Client: A phenylalanine sits in a loop of this site, among helix and strand residues. The target is a guanylate cyclase from Nostoc, possibly just one domain: MLSPELLAKAFPFHFAFSRNREIVQTGEVLERISPEPLVGKLIEQHFQINRPKILIDFDAISKQPRALFILEFLHNGMQLKGQMMYQPEEEVIFFLGSPWITDTTSLAPLGIKLK

The starting minibinder is: SEEEEKRLQQKIELVEFAMKAAKKNPSPEVSERIEKVVLRFAVEGDITLEEAKEEIRRIVRDN

A model of the two together, with the target as the first chain:
Amino acid sequence: MLSPELLAKAFPFHFAFSRNREIVQTGEVLERISPEPLVGKLIEQHFQINRPKILIDFDAISKQPRALFILEFLHNGMQLKGQMMYQPEEEVIFFLGSPWITDTTSLAPLGIKLK
Amino acid sequence: SEEEEKRLQQKIELVEFAMKAAKKNPSPEVSERIEKVVLRFAVEGDITLEEAKEEIRRIVRDN
């Protein structure tokens, strides 16, 4: 099985959650821009699913492996575009995504700083 | 941008490919070698998606 450290490096904005909607892992950048630690928190405390229109529910999300998800980070309104990858052996779902930036937005209002 | 979206999809594709390959040969040594290939593509960017897949196939085939 591939390590959490690999995923943190490959997907700086990823997170993973358990069946109870508890965040168990995050990418380095997502953790850095969050005002508080995300691990141990519930998904719905920090994110909403803007597309597809489904509930934040492990089983419902696990049945959408090819869907393109748009999430919103509630702290700053940053939208994340990606896919949900279910790993049944670990009983987790990985959201593997990146910032979705439109022509009408910039990184500065979202709290994302380039080095 | 279209380039950033394409790269994200390629990284996801490679990770799915790599996880599938690692399950076929569930040894820690095989998994570690596969991880190094994924990092070369996803972080270092010094190989292509197809080169990464071929190297992973070789790792699986040789073990």
């Amino acid at each position: 099985m591939l390590s959490p450290e690999l995923l943190a490096k490959a997907f700086p904005f990823h997170f993973a959650f358990s069946r109870n909607r508890e965040i168990v892992q995050t990418g380095e950048v997502l953790e850095r821009i969050s005002p508080e630690p995300l691990v141990g928190k519930l998904i719905e405390q920090h994110f909403q699913i803007n597309r597809p229109k489904i509930l934040i529910d492990f089983d419902a999300i696990s049945k959408q492996p090819r869907a393109l998800f748009i999430l919103e980070f509630l702290h700053n309104g940053m939208q994340l575009k990606g896919q949900m990858m279910y790993q049944p052996e670990e009983e987790v779902i990985f959201f593997l995504g990146s910032p979705w930036i439109t022509d009408t937005t910039s990184l500065a209002p979202l709290g994302i700083k380039l080095k | 941008s279209e380039e950033e979206e394409k790269r994200l999809q390629q990284k996801i594709e490679l990770v799915e490919f790599a996880m599938k390959a690692a399950k076929k040969n569930p040894s820690p040594e095989v998994s570690e070698r596969i991880e190094k290939v994924v990092l070369r593509f996803a972080v270092e960017g010094d190989i292509t998606l197809e080169e990464a897949k071929e190297e992973i196939r070789r790792i699986v085939r040789d073990n």

How do they meet?

Consultant: The binder's first helix lies across that residue, the target's Phe11, and nearby strands. Its second helix covers the target's Leu2, Leu6, Lys9 and Ala10. All structures and binding effects here come from computation, not experiment.

Client: The opening round changes the binder's leucine 8 to methionine and lysine 23 to arginine. What happens?

Consultant: Computed binding holds about level, so the start remains the running best. Met8 keeps leucine's contacts with the target's Phe11, Gly97 and Ser98. Arg23 forms salt bridges to the target's Glu89 and Glu90, which lysine hardly reached, without a net gain.

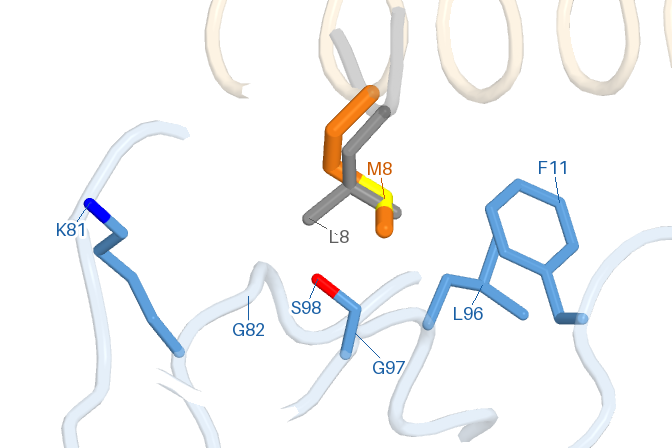
Leucine 8 to methionine near the target's Phe11, Gly97 and Ser98, with old side chains gray, new ones orange and target residues blue. In every panel, a dashed line is a polar contact in that particular model; the text goes by what most predictions agree on, which may be fewer bonds.

Client: What about leucine 8 to alanine with glutamate 35 to phenylalanine?

Consultant: Computed binding goes down sharply, and the placement is uncertain. Alanine shortens a packing side chain, while phenylalanine cannot make glutamate's hydrogen bonds to the target's Ser3. Either could matter.

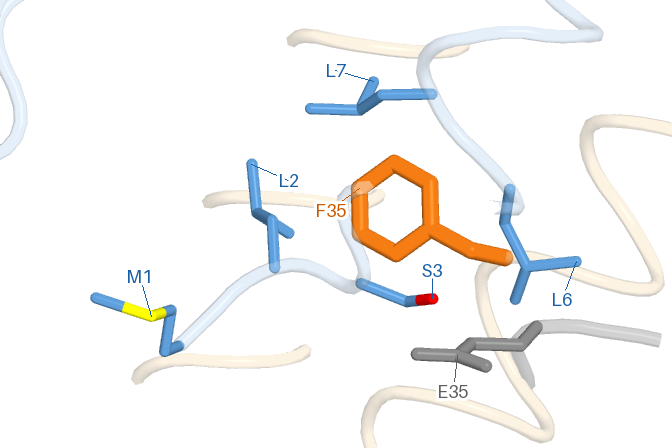
Glutamate 35 to phenylalanine near the target's Leu2, Ser3 and Leu6.

Client: And glutamate 16 to lysine with methionine 19 to phenylalanine?

Consultant: Computed binding goes up, making this the running best. Glu16 only grazed the target's Met85; Lys16 packs against it and hydrogen-bonds to the target's Gln83 and Pro65 backbone. Phe19 keeps the target's Leu2 and Met85 and trades Gln87 for Met1 and Leu7, greasy surroundings that should suit a ring. The binder's Lys23 also engages the target's Gln87 and Glu89. The two changes share the credit.

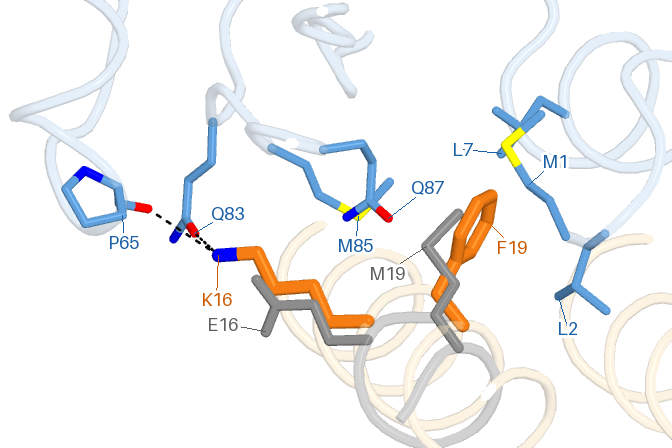
Methionine 19 to phenylalanine and glutamate 16 to lysine near the target's Leu2, Leu7, Pro65, Gln83 and Met85.

Client: Next, glutamate 5 to tyrosine, leucine 8 to isoleucine, serine 31 to lysine and valine 38 to proline?

Consultant: Down goes computed binding, a long way, with no reliable pose. Tyrosine cannot keep Glu5's salt bridge to the target's Lys81, and proline may disrupt the helix where Val38 met the target's Leu6.

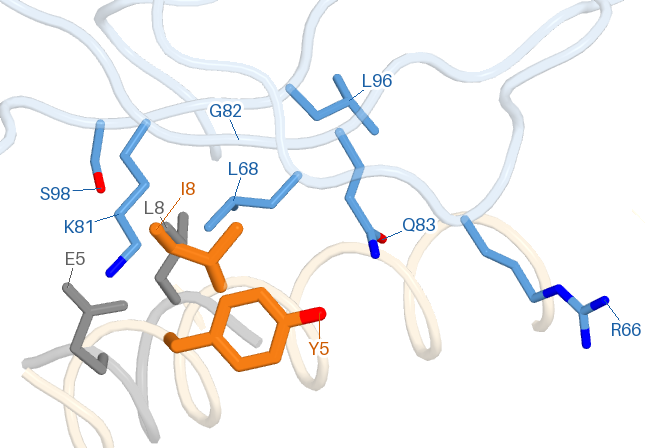
Leucine 8 to isoleucine and glutamate 5 to tyrosine near the target's Lys81 and Leu96.

Client: How about leucine 8 to tyrosine, alanine 18 to serine, phenylalanine 19 to tryptophan and alanine 22 to serine?

Consultant: Computed binding goes down steeply, despite new hydrogen bonds from Tyr8 and Ser22 to the target's backbone. Trp19 reaches the target's Gln87 and Phe94 but leaves Met1 and Leu7, perhaps a poorer fit.

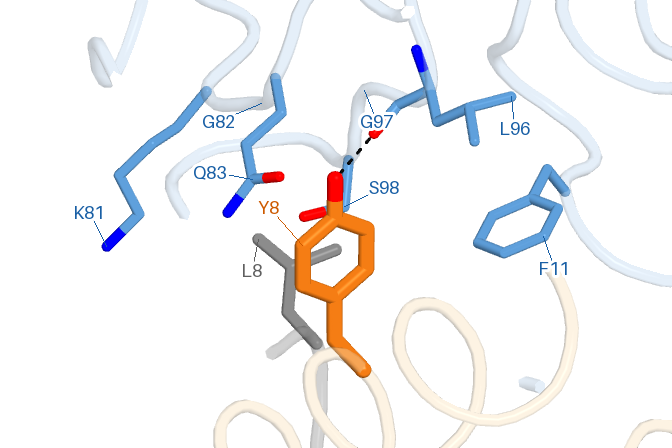
Leucine 8 to tyrosine near the target's Phe11, Leu96 and Ser98.

Client: Then alanine 21 to valine, glutamate 32 to lysine, glutamate 35 to serine and leucine 49 to phenylalanine?

Consultant: Computed binding goes up, and all four join the running best. The contacts don't explain it well. Ser35 gives up hydrogen bonds to the target's Ser3, and the other three make no lasting target contact, though the binder's Val15 gains the target's Leu96.

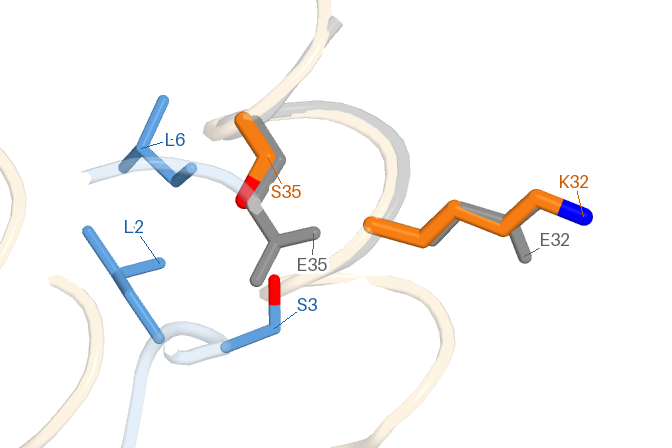
Glutamate 35 to serine and glutamate 32 to lysine, with the target's Leu2, Ser3 and Leu6.

Client: What of lysine 16 to histidine and lysine 23 to tyrosine?

Consultant: They send computed binding far down. His16 keeps the target's Met85 but loses both of lysine's hydrogen bonds. Tyr23 hydrogen-bonds to the target's Glu89, yet the salt bridges to Glu89 and Glu90 vanish. Reach and positive charge probably matter here.

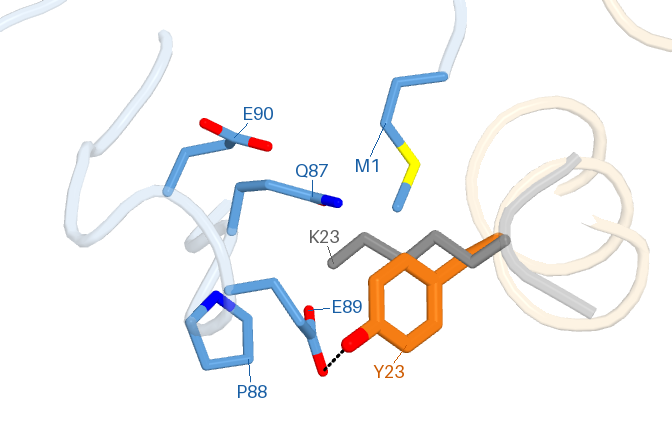
Lysine 23 to tyrosine near the target's Gln87, Glu89 and Glu90.

Client: Suppose leucine 8 to serine, lysine 11 to arginine, serine 31 to alanine and leucine 39 to methionine?

Consultant: Computed binding goes down heavily. Ser8 no longer touches the target's Lys81, and Arg11 lacks lysine's hydrogen bond to the target's Ala10 backbone. Ala31 and Met39 keep the old contacts, so they seem less suspect.

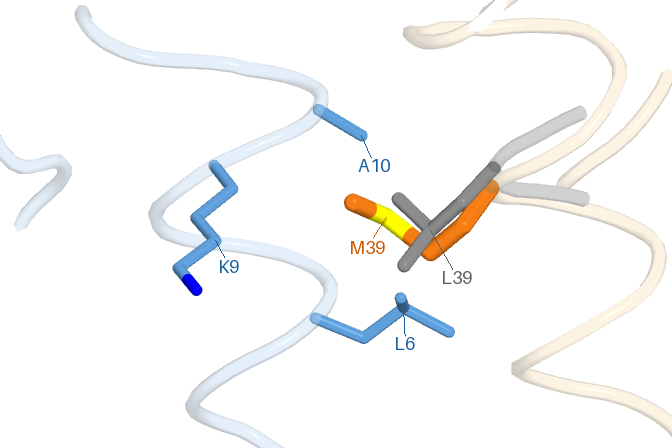
Leucine 39 to methionine near the target's Leu6, Lys9 and Ala10.

Client: And glutamine 9 to phenylalanine with alanine 22 to valine?

Consultant: Computed binding goes down. Phe9 replaces a hydrogen bond to the target's Gln83 with packing against it and Leu68, and Val22 adds the target's Met1. Meanwhile the binder's Val15 loses the target's Met85 and Leu96, so added bulk may unseat the helix.

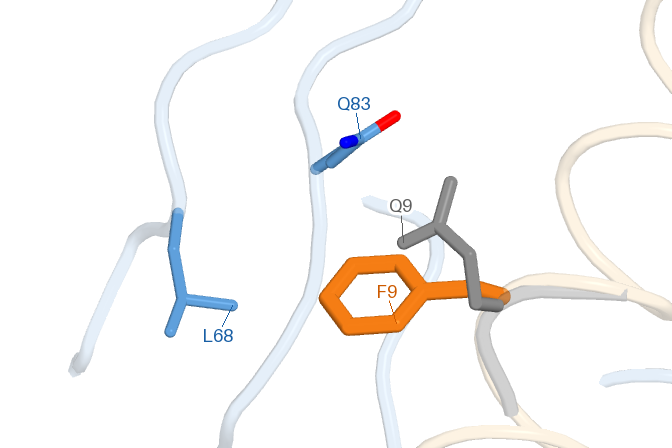
Glutamine 9 to phenylalanine near the target's Leu68 and Gln83.

Client: What follows from isoleucine 12 to tryptophan and lysine 16 to leucine?

Consultant: Computed binding goes down markedly, leaving the pose in doubt. Ile12 nestled among the target's Phe11, Gly82, Gln83 and Leu96, where tryptophan may not fit, and leucine cannot supply Lys16's hydrogen bonds.

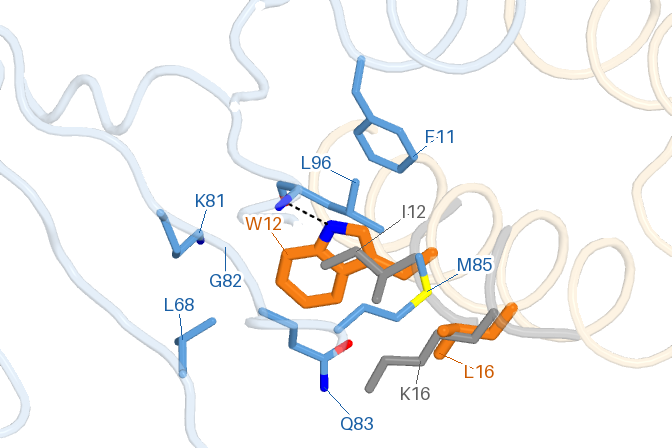
Isoleucine 12 to tryptophan and lysine 16 to leucine near the target's Phe11, Gln83, Met85 and Leu96.

Client: Now glutamine 9 to arginine and lysine 23 to glutamate?

Consultant: With these, computed binding goes down. Arg9 drops the hydrogen bond to the target's Gln83, and Glu23 brings negative charge beside the target's Glu89, probably turning attraction into repulsion.

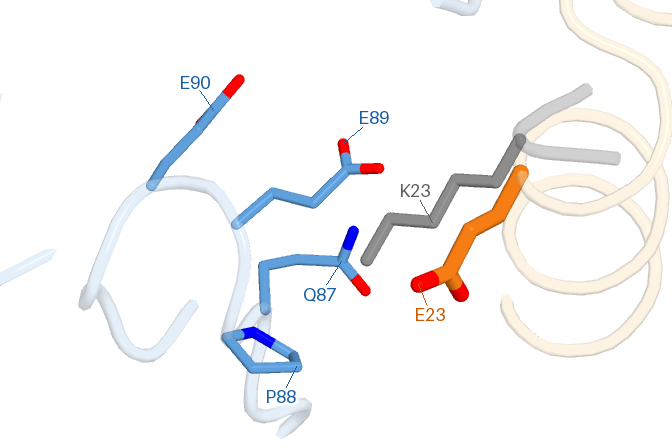
Lysine 23 to glutamate near the target's Glu89 and Glu90.

Client: How do isoleucine 12 to valine, glutamate 13 to aspartate, phenylalanine 19 to lysine and isoleucine 34 to leucine fare?

Consultant: Computed binding goes down a great deal. The smaller Val12 misses the target's Gly82 and Gln83, and Leu34 loosens from the target's Leu2. Lys19 loses the target's Met1 and Leu7 and puts charge on a greasy patch, which is likely costly.

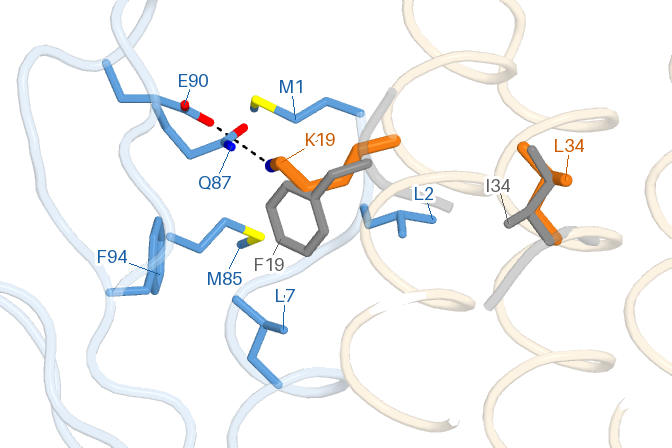
Phenylalanine 19 to lysine and isoleucine 34 to leucine near the target's Met1, Leu2, Leu7 and Met85.

Client: And leucine 8 to phenylalanine, phenylalanine 19 to tryptophan, isoleucine 34 to lysine and valine 43 to glutamate?

Consultant: Computed binding goes far down. Phe8 reaches the target's Phe11 while the binder's Ile12 loses it, suggesting competition for space. Trp19 again leaves the target's Met1 and Leu7. Lys34 and Glu43 merely brush the target's Leu2 and Lys9, respectively, where their predecessors packed.

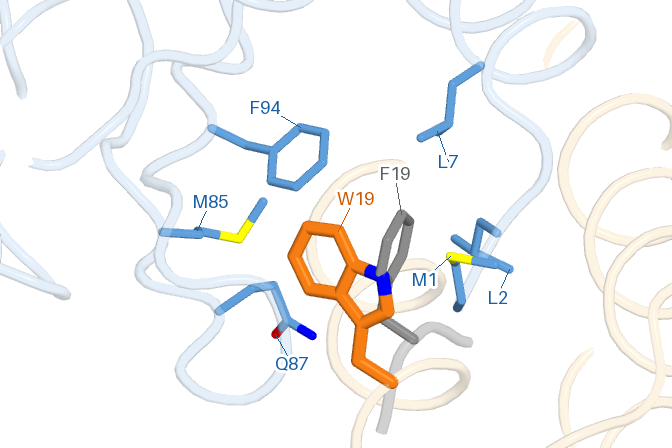
Phenylalanine 19 to tryptophan near the target's Leu2, Met85, Gln87 and Phe94.

Client: What about alanine 18 to tyrosine, alanine 22 to glycine, leucine 39 to threonine and valine 43 to glycine?

Consultant: Computed binding goes down sharply, and the binder shifts. Tyr18 finds the target's Leu6, but the three smaller residues let go of the target's Leu2, Leu6 and Lys9. Glycines may also weaken the helices.

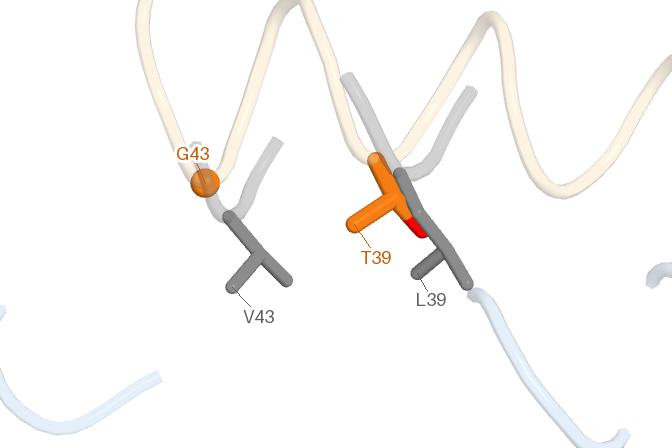
Leucine 39 to threonine and valine 43 to glycine, with the old binder overlaid on the new pose and no target residue close enough to draw.

Client: Then leucine 8 to methionine with valine 38 to tryptophan?

Consultant: Computed binding goes down severely, with no trustworthy placement. Met8 was tolerated in an earlier design, so the likelier cause is tryptophan crowding Val38's spot against the target's Leu6.

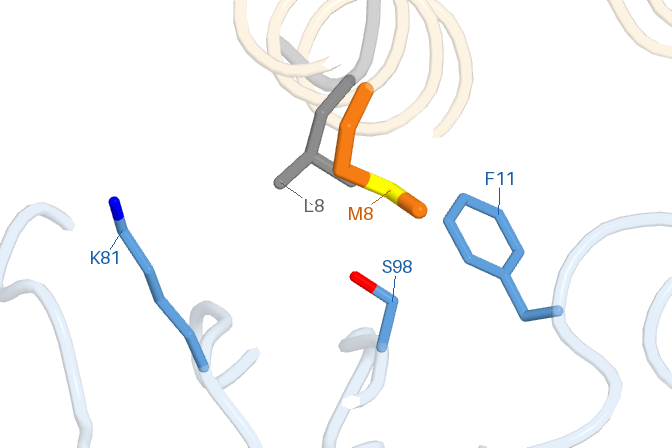
Leucine 8 to methionine near the target's Phe11, Lys81 and Ser98.

Client: Next, isoleucine 12 to tyrosine, alanine 18 to phenylalanine, lysine 23 to glutamine and serine 31 to isoleucine?

Consultant: They take computed binding far down, and the pose is unsettled. Larger side chains may crowd the target's Phe11 and Leu2, while Gln23 has no charge to offer its glutamates.

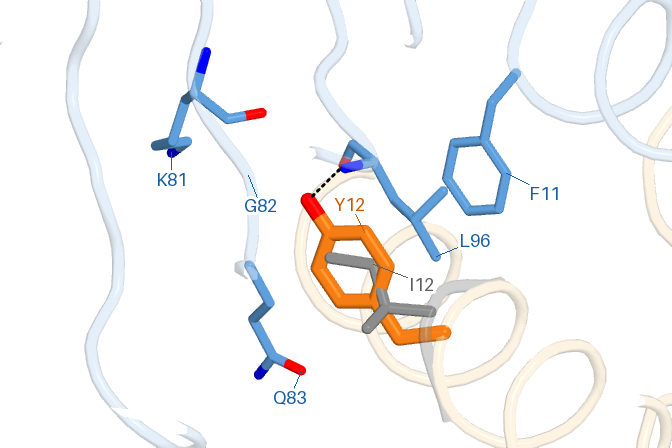
Isoleucine 12 to tyrosine near the target's Phe11, Gln83 and Leu96.

Client: And isoleucine 12 to asparagine with lysine 16 to phenylalanine?

Consultant: Computed binding goes down steeply, without a dependable pose. Polar asparagine probably suits the target's Phe11 and Leu96 poorly, and phenylalanine cannot hydrogen-bond as Lys16 did.

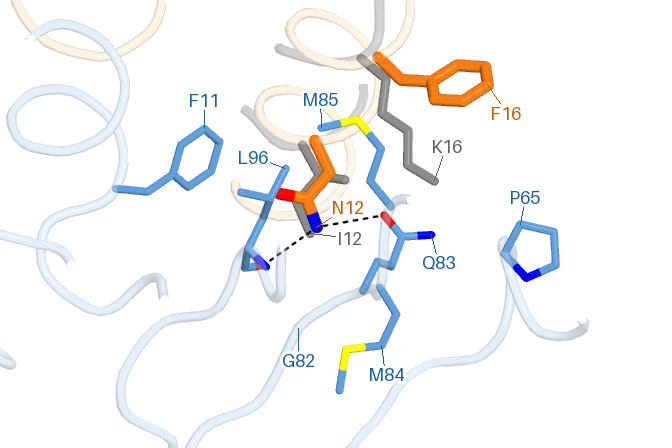
Isoleucine 12 to asparagine and lysine 16 to phenylalanine near the target's Phe11, Pro65, Gln83 and Leu96.

Client: What of glutamate 5 to alanine, glutamine 9 to glutamate, lysine 23 to serine and valine 38 to leucine?

Consultant: Computed binding goes down by a wide margin. Ala5, Glu9 and Ser23 forfeit polar links to the target's Lys81, Gln83 and acidic loop, respectively, and Leu38 slips off the target's Leu6.

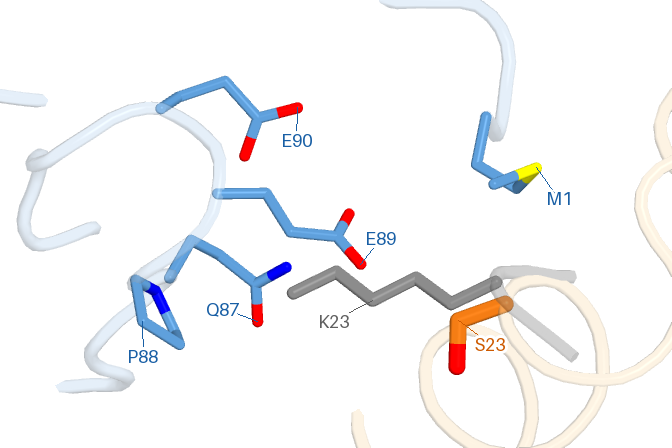
Lysine 23 to serine near the target's Gln87, Glu89 and Glu90.

Client: Which design comes out best overall?

Consultant: The one combining rounds three and six, with computed binding far above the start and a confidently predicted interface: SEEEEKRLQQKIELVKFAFKVAKKNPSPEVSKRISKVVLRFAVEGDITFEEAKEEIRRIVRDN

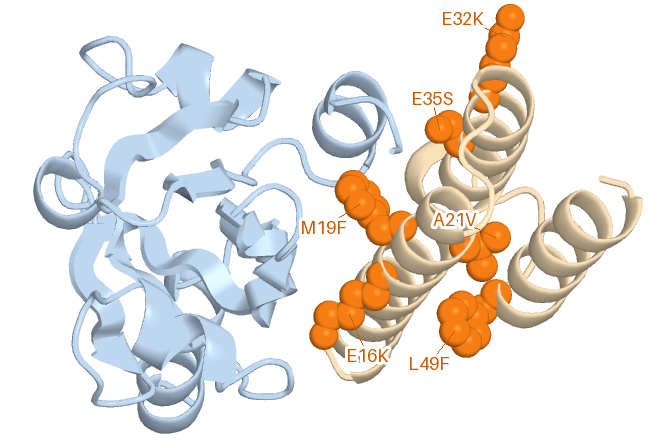
The final complex, target pale blue and binder pale orange, with side chains that differ from the start as orange spheres.

Client: So what does this target want?

Consultant: Changes always came in groups, so individual preferences are inferences. The predictions favor a hydrophobic core, with the binder's Ile12 and Val15 against the target's Phe11 and Leu96, and the binder's Phe19 among the target's Met1, Leu2, Leu7 and Met85. Aliphatic side chains at binder positions 34, 38, 39 and 43 cover the target's Leu2, Leu6 and Lys9, and position 8 seems to suit leucine or methionine.

Around that core, they favor matched polar partners: the binder's Glu5 for the target's Lys81, binder Gln9 and Lys16 for target Gln83, and binder Lys11 for the target's Ala10 backbone. Binder position 23 wants positive charge facing the target's Glu89 and Glu90.

On the binder, they argue against rings at 8, 12 or 38, tryptophan or charge at 19, losing the positive charge at 16 or 23, and proline or glycine in the contacting helices.